A methionine on one of the target's helices sits at the center of this binding site, within reach of both helices that the binder lays against it. To one side runs a partly greasy helical surface, and to the other a patch of strands edged with charged loops. The target is a response regulator transcription factor from Prevotella, possibly just one domain of it, and the binder is a 94-residue miniprotein.

Target sequence: MKRVNFITTINYADCISDQTADLLPFYIKSAKAMDCLVSNRILLIDYHDGYLPYVPDDFPFSNDNVVKDIDYCVKNMFSEVQIKEIREIDSAFYSFLKTLSNEQKTQCILHTDLCMFINGNKTLLHRTITPYVLDVNGDVWLSLCAFTFPSRANTGNAIIKMKRSKCHYQYNNGCWDISTNTELTEIESRILSLSTTGLSAMQIGSFMHLSEATIKSHKQAIFKKLGVLNISEAISYVVDYDLL

Starting binder: MTQEELIKMAKELKDKIEELKKSDENPDPDEILDLLIKMLVIAQKLNDSNINSMFSLMSTLTQAMSKGNPSEVAKELGKSMEKIEARMEKLIKS

Backbone model:
Amino acid sequence: MKRVNFITTINYADCISDQTADLLPFYIKSAKAMDCLVSNRILLIDYHDGYLPYVPDDFPFSNDNVVKDIDYCVKNMFSEVQIKEIREIDSAFYSFLKTLSNEQKTQCILHTDLCMFINGNKTLLHRTITPYVLDVNGDVWLSLCAFTFPSRANTGNAIIKMKRSKCHYQYNNGCWDISTNTELTEIESRILSLSTTGLSAMQIGSFMHLSEATIKSHKQAIFKKLGVLNISEAISYVVDYDLL
Amino acid sequence: MTQEELIKMAKELKDKIEELKKSDENPDPDEILDLLIKMLVIAQKLNDSNINSMFSLMSTLTQAMSKGNPSEVAKELGKSMEKIEARMEKLIKS
């Protein structure tokens, strides 16, 4: 029987070398260590068995004694429309991975804003996924997943980032397009970086030798480009999507 | 954690990485886990919590361990250590 999971409808491949399988406790302990030390919540996802070998204690619908089934979690966290969209994005991501070498696959990072829907309440969730451990066929066995609950209202597009690349890929109806015109300029990036340290527009202007009015104008351009309303939302967006 | 404690942890980490470079044996997963935890703690204290960079490091080291290649594991840890040292130098000078 074919196993259905939250991420994709990809056919299950269950070939894992003994050496790789013996490291499962290491993979779980590493995910737990990261979860304890970073501000994001960290999950470990098993695509072969469709479950979560590691979840934070405070993750919704998780506990050690209840099914850590991916399908159960997704069906209770998202509407059917959202689930279809998530599956399409994730399927497109894993199709993209198949065009890469095994080394490159673990250097890919998928960023997605999702609308969580529980008991009539909508909550924005930012999800980051990276392939962590591959099976002998080069298919993903385990992924690391990080999530936050940003306060911004804007839902961003799905993107793929590659290690050491300044380019990223934007999701577009089942395909990935190289982004050439949604990135911040160097000046915009500097203004945001300085804003994360708490500097006012006047202080940033003094630092950059630009008027306060010029800094405020750049901030408005940033807000339009990112689809946000204020500097706090802009910072939330660029931190989530790793744009700085 | 104090600045002195952070510097001591980084020095111990560097010494352990140099020991790994000399070994022909497959690395002990528990020892590598301890090194990764120390790297994560240092990164946290330096306010360098970029999730994508940490994910990339964990994925690369895990692949090297799966292949049983101790020189590749030590090489990747060494690269991460160089970045930590550079950032600590900036902190000490500020």

All structures and binding effects here come from computation, not laboratory measurement. Each mutant is built from, and compared with, the best design so far, called the incumbent. Position numbers in substitutions always refer to the binder.

## Mutant 1: positions 44 and 66

The substitutions are Q to L at position 44 and S to L at position 66. Predicted affinity goes up. On helix 2, L44 gives up a hydrogen bond to the backbone of target L37 and packs against that residue instead. On helix 3, L66 trades a hydrogen bond to target Y27 for packing on T20 and L23, and its backbone bonds to Q19. Burying nonpolar surface plausibly outweighs the lost bonds, though the two leucines' shares cannot be separated. Both carry forward in the new incumbent.

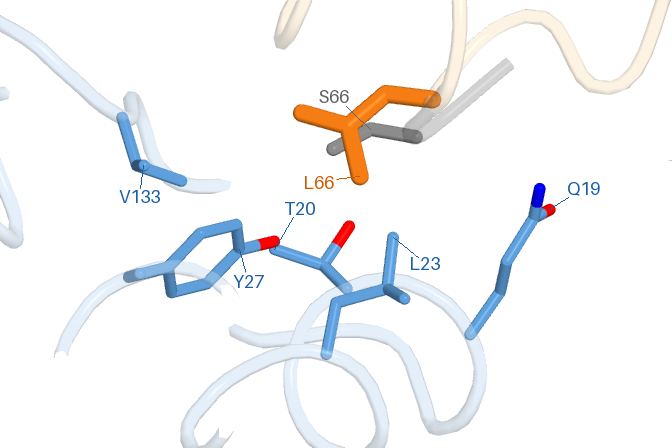
S to L at position 66 near target Q19, T20, L23 and Y27, with the old side chain gray, the new one orange and target residues blue. Only one of the repeated predictions is pictured each time, with dashes for its possible hydrogen bonds; the discussion ignores those that don't recur across predictions.

## Mutant 2: positions 32 and 33

Engineered into the incumbent, I to N at position 32 and L to F at position 33 are predicted to loosen binding sharply. I32 rests on target F26, which the polar asparagine only grazes. F33 keeps the leucine's contacts and reaches target A33, but binder I37 loses that same partner, suggesting that the ring crowds its neighbors.

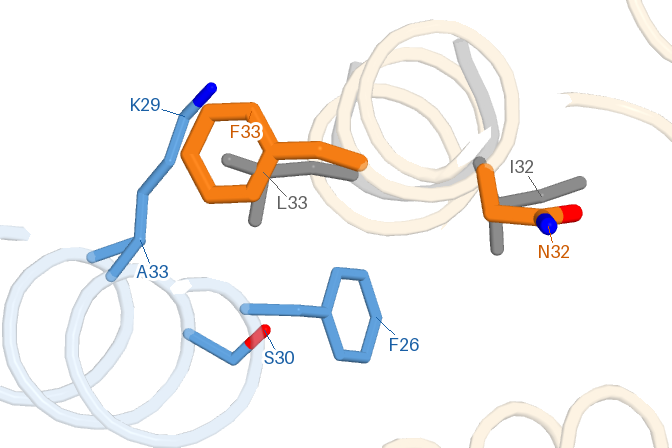
I to N at position 32 and L to F at position 33, beside target F26, K29, S30 and A33.

## Mutant 3: positions 32 and 58

With I to M at position 32 and M to N at position 58, the binder seems, in the model, to hold about as strongly as the incumbent. M32 still covers target F26. N58 loses packing on target S30 and L144 but hydrogen-bonds to Y132, perhaps an even trade. Neither substitution is kept.

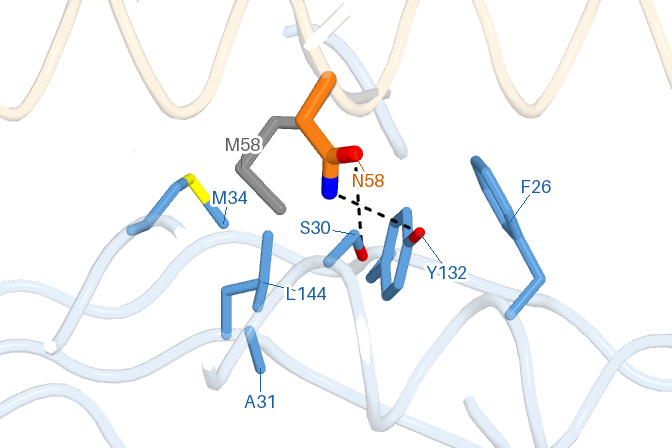
M to N at position 58, among target S30, M34, Y132 and L144.

## Mutant 4: positions 33 and 59

Following L to I at position 33 and S to T at position 59, the modelled complex is about equally stable. I33 keeps target F26 and K29 but lets go of S30, which binder L36 picks up. Where S59 makes only glancing contact, T59 packs on target Y132 and bonds to the backbone of T106. The incumbent stays.

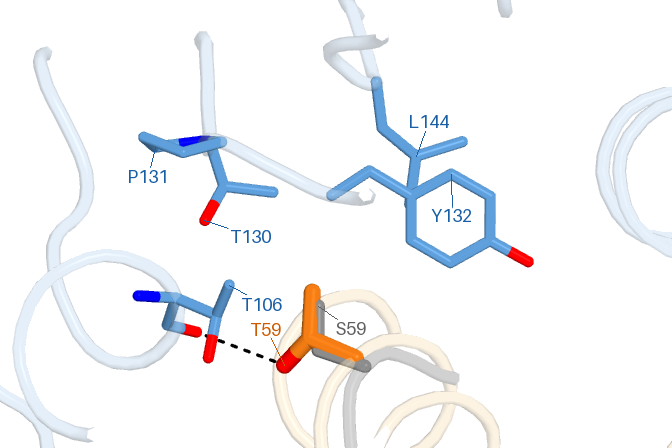
S to T at position 59, near target T106, T130, P131 and Y132.

## Mutant 5: positions 33 and 44

Relative to the incumbent, L to Q at position 33 with L to F at position 44 makes a poorer predicted binder. Q33 hydrogen-bonds to target S30, and F44 extends from target L37 to V38. But binder D30 loses its salt bridge to target K29, while binder P29 and L40 shed packing. Helix 2 may sit less snugly overall.

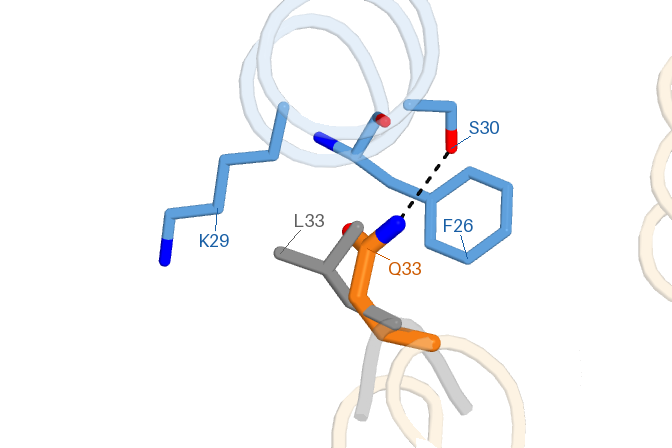
L to Q at position 33, beside target F26, K29 and S30.

## Mutant 6: positions 65 and 66

This mutant carries M to Y at position 65 and L to Y at position 66. Predicted affinity falls steeply. Y65 adds target L23 to its contact with F26, and Y66 bonds to T20 in place of the backbone link to Q19. Meanwhile, binder P29 and L33 both come off target F26. Two large rings may wedge the neighboring helix away.

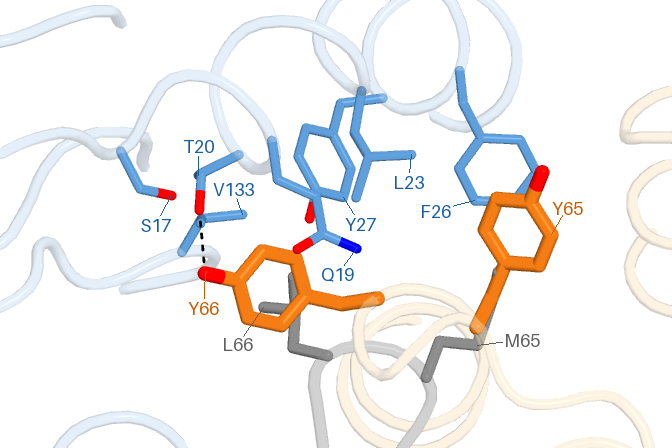
M to Y at position 65 and L to Y at position 66, near target T20, L23 and F26.

## Mutant 7: positions 51 and 66

Introducing I to V at position 51 and L to K at position 66 loosens predicted binding. The shorter V51 keeps target N40 but no longer reaches A146. K66 bonds to the backbone of target L134, abandoning Q19, T20 and L23. Both substitutions give up nonpolar packing, which probably costs more than the new bond returns.

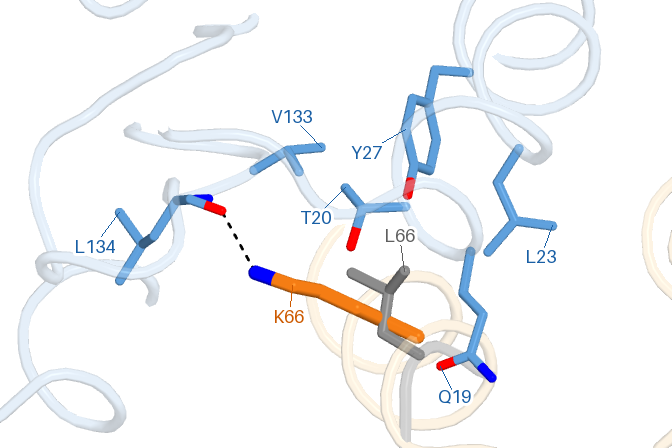
L to K at position 66, with target Q19, T20, L23 and L134.

## Mutant 8: positions 56 and 58

With S to R at position 56 and M to F at position 58, the computed complex appears to hold more strongly than the incumbent. R56 keeps the serine's contact with target K163 and reaches I109, so its long stem may matter more than its charge. F58 stays on target S30 and M34 but leaves Y132 and L144. Nearby, binder S59, T62 and M65 gain contacts, hinting that helix 3 settles better. Neither substitution can claim the gain alone, and both join the incumbent.

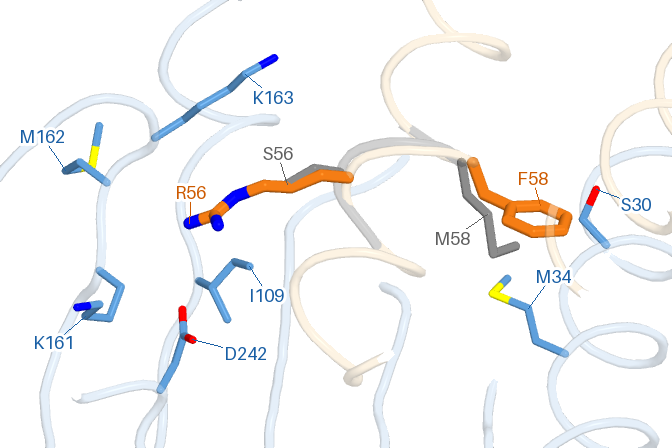
S to R at position 56 and M to F at position 58, with target S30, M34, I109 and K163.

## Mutant 9: positions 40 and 62

After L to M at position 40 and T to A at position 62, the predicted complex is far less stable. M40 retains target M34 and L37 and adds A33. A62, lacking threonine's hydroxyl and methyl, loses both the hydrogen bond to target Y132 and the packing on F26. That makes alanine the likelier cause.

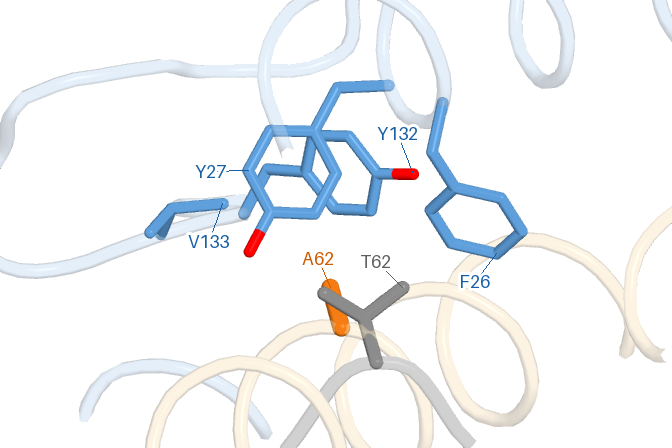
T to A at position 62, among target F26, Y27 and Y132.

## Mutant 10: positions 52 and 62

Compared with the incumbent, N to Y at position 52 plus T to A at position 62 gives a weaker binder in the model. Y52 spreads over more target surface and bonds to the backbone of D240, but forfeits the asparagine's hydrogen bonds to H111 and D242. A62 again loses target F26 and the Y132 bond, and a new backbone bond to Y27 does not appear to compensate.

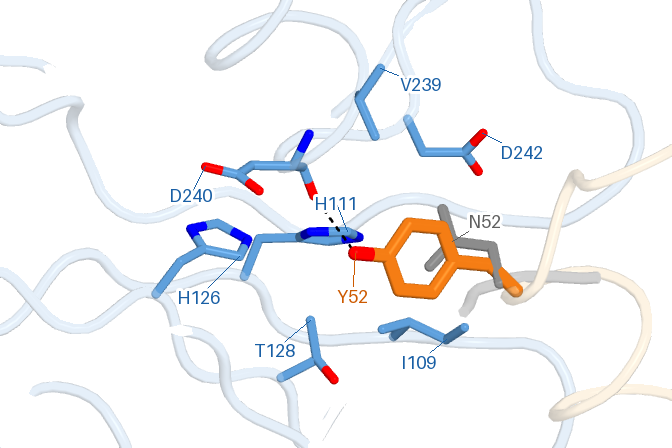
N to Y at position 52, near target I109, H111, D240 and D242.

## Mutant 11: positions 51 and 56

Here the substitutions are I to M at position 51 and R to K at position 56. Predicted affinity drops a long way. M51 keeps the isoleucine's partners and adds target I42, while K56 still touches target I109 and K163. Binder L40, L44 and F55 lose some packing, but the contacts do not readily explain so large a fall.

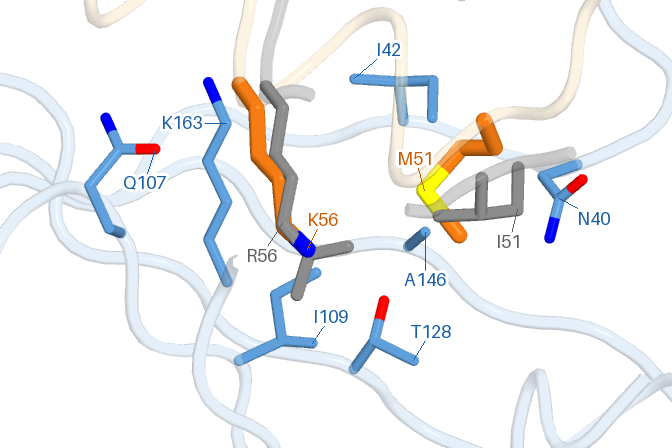
I to M at position 51 and R to K at position 56, with target N40, I42, I109 and K163.

## Mutant 12: positions 40 and 83

Built into the incumbent, L to M at position 40 and K to E at position 83 roughly preserve predicted binding. M40 now touches only target L37, losing M34. On helix 4, where K83 has no lasting contact, E83 forms a salt bridge with target R164. Neither is kept. The result adds suspicion that A62 drove the loss in mutant 9, although the salt bridge could be masking a cost of M40.

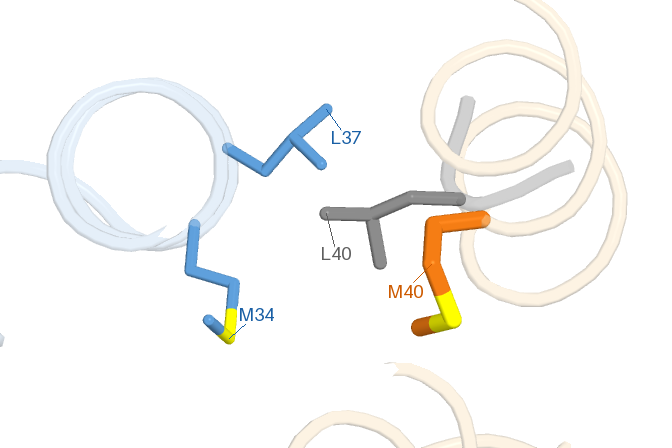
L to M at position 40, beside target M34 and L37.

## Mutant 13: positions 56 and 62

The variant with R to S at position 56 and T to V at position 62 is expected to bind far less strongly. It has no reliable placement on the target, so new contacts cannot be read. Valine matches threonine's shape but cannot hydrogen-bond to target Y132, and serine presumably falls short of target I109, as it did before.

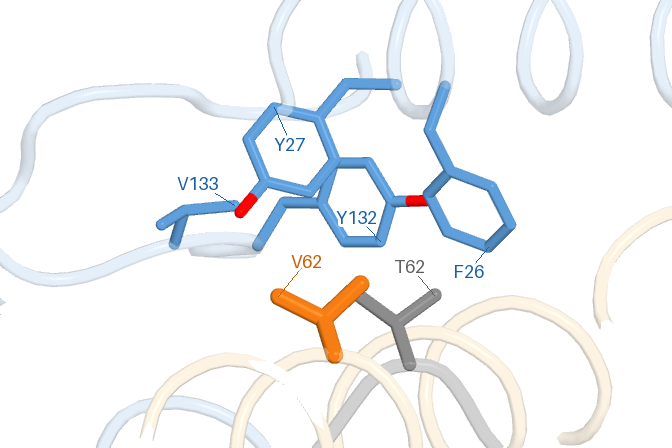
T to V at position 62, with target F26, Y27 and Y132.

## Mutant 14: positions 33 and 66

Following L to F at position 33 and L to Y at position 66, the modelled complex is much less stable, and its arrangement is uncertain. The leucines cover target F26 and L23, respectively. Both replacements have already appeared in large losses, suggesting little room for rings here, though neither is tested alone.

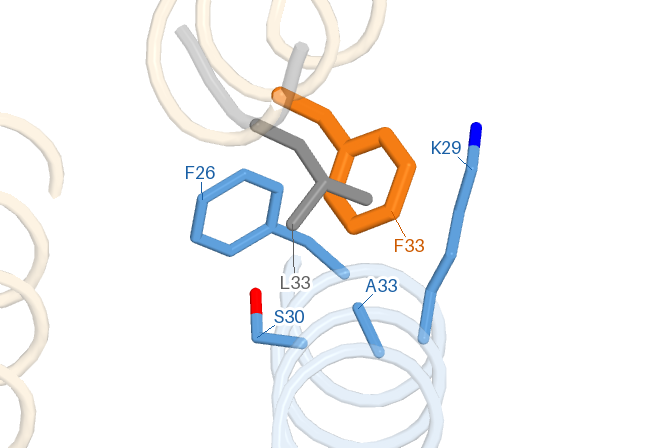
L to F at position 33, near target F26, K29, S30 and A33.

## Mutant 15: positions 51 and 66

Against the incumbent, I to V at position 51 with L to A at position 66 makes a much poorer predicted binder. V51 exchanges target N40, T128 and A146 for V38, and neighboring binder N52 loses its bond to target H111. A66 holds only target T20. Shrinking both side chains probably loosens both ends of helix 3.

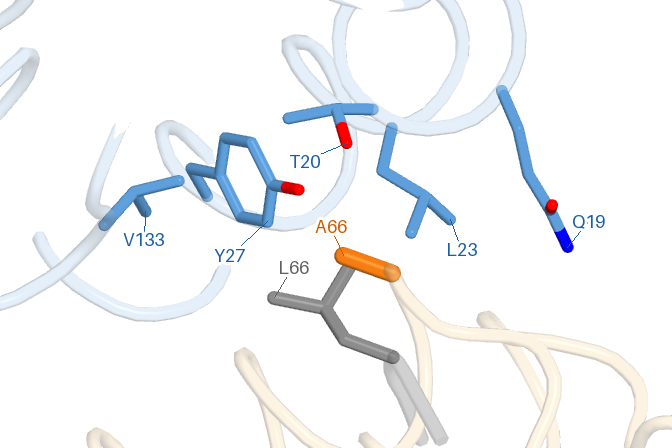
L to A at position 66, beside target Q19, T20 and L23.

## Mutant 16: positions 51 and 55

This pair is I to K at position 51 and F to I at position 55. Computed affinity is far lower, and no dependable binding geometry emerges. In the incumbent, F55 fills a pocket lined by target M34, I42, T128, T130, L144, C145 and A146. Isoleucine likely underfills it, while lysine brings a charge to its rim.

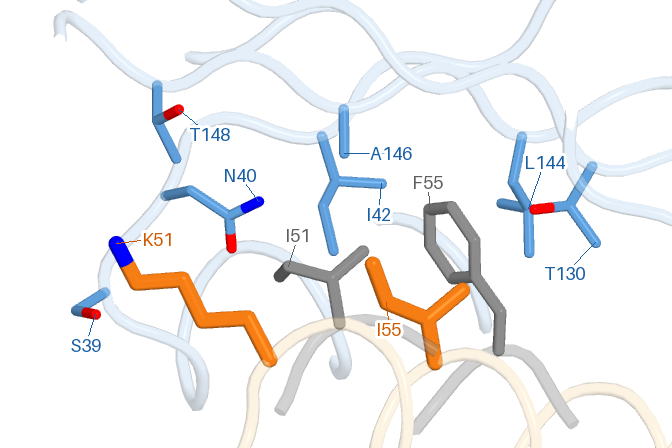
I to K at position 51 and F to I at position 55, among target N40, I42, L144 and A146.

## Mutant 17: positions 37 and 52

Engineering in I to W at position 37 and N to K at position 52 greatly weakens predicted binding, leaving the binder's placement unresolved. Tryptophan may be too bulky for the spot I37 occupies against target A33. Lysine could pair with target D242, but is unlikely to reproduce the asparagine's bonds to both D242 and H111.

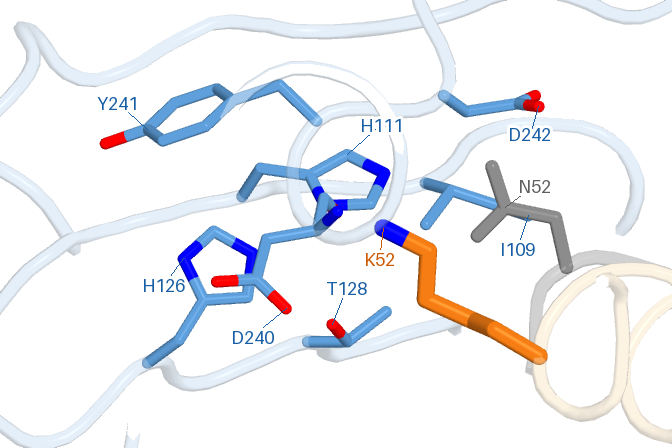
N to K at position 52, laid onto the earlier design's pose near target H111 and D242.

## Mutant 18: positions 44 and 55

With L to S at position 44 and F to N at position 55, the binder seems to hold far less strongly in the model, which finds no convincing fit. Small polar groups replace the leucine on target L37 and V38 and the ring in the pocket by target L144, probably stripping hydrophobic contact from both helices.

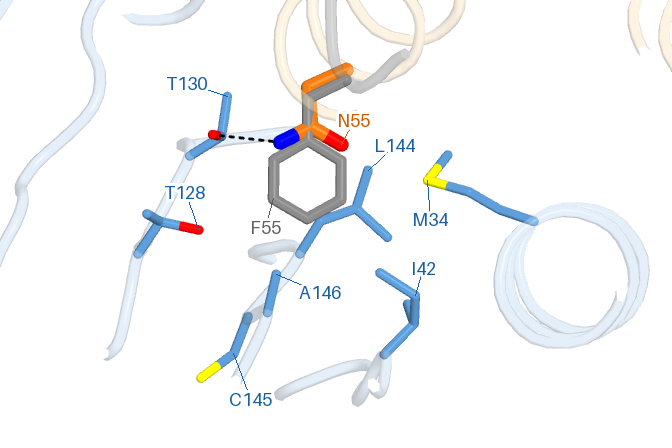
F to N at position 55, surrounded by target M34, I42, T130 and L144.

## What this target wants

The best design overall is mutant 8, carrying L44, R56, F58 and L66. It is predicted to bind far better than the start, with a confidently modelled interface.

Final binder: MTQEELIKMAKELKDKIEELKKSDENPDPDEILDLLIKMLVIALKLNDSNINSMFRLFSTLTQAMLKGNPSEVAKELGKSMEKIEARMEKLIKS

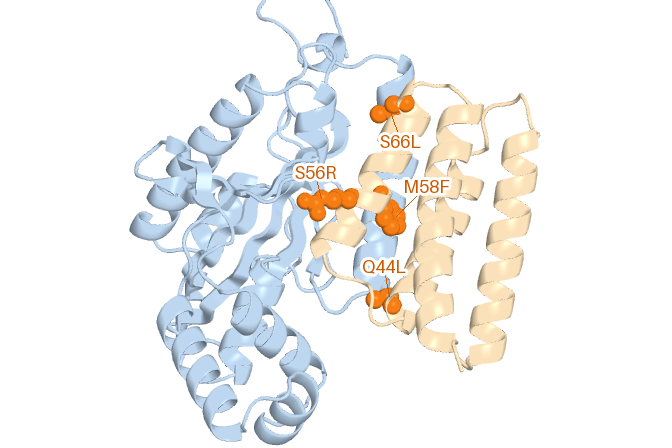
The whole final complex, with the target pale blue, the binder pale orange and side chains that differ from the start as orange spheres.

The predictions favor a hydrophobic core on helix 3, with binder F55 in the pocket between target M34 and the strands, branched I51 beside it and F58 against M34. They favor medium-sized aliphatic side chains along the target's helical surface: positions 32 and 33 at F26, 37 at A33, 40 and 44 at L37, and 66 at T20 and L23.

Among polar residues, they favor binder N52 bonding to target H111 and D242, binder T62 bonding to target Y132, and binder R56 reaching target I109. Positions 40, 58, 59 and 83 appear to allow some variation.

Since every substitution comes paired, these preferences are inferences. The predictions argue against large rings at positions 33, 37, 65 and 66, against shrinking or charging 51 and 66, against replacing F55 with something smaller, and against removing the hydroxyl at 62. Extra contacts at one position often fail to help when neighboring residues lose theirs.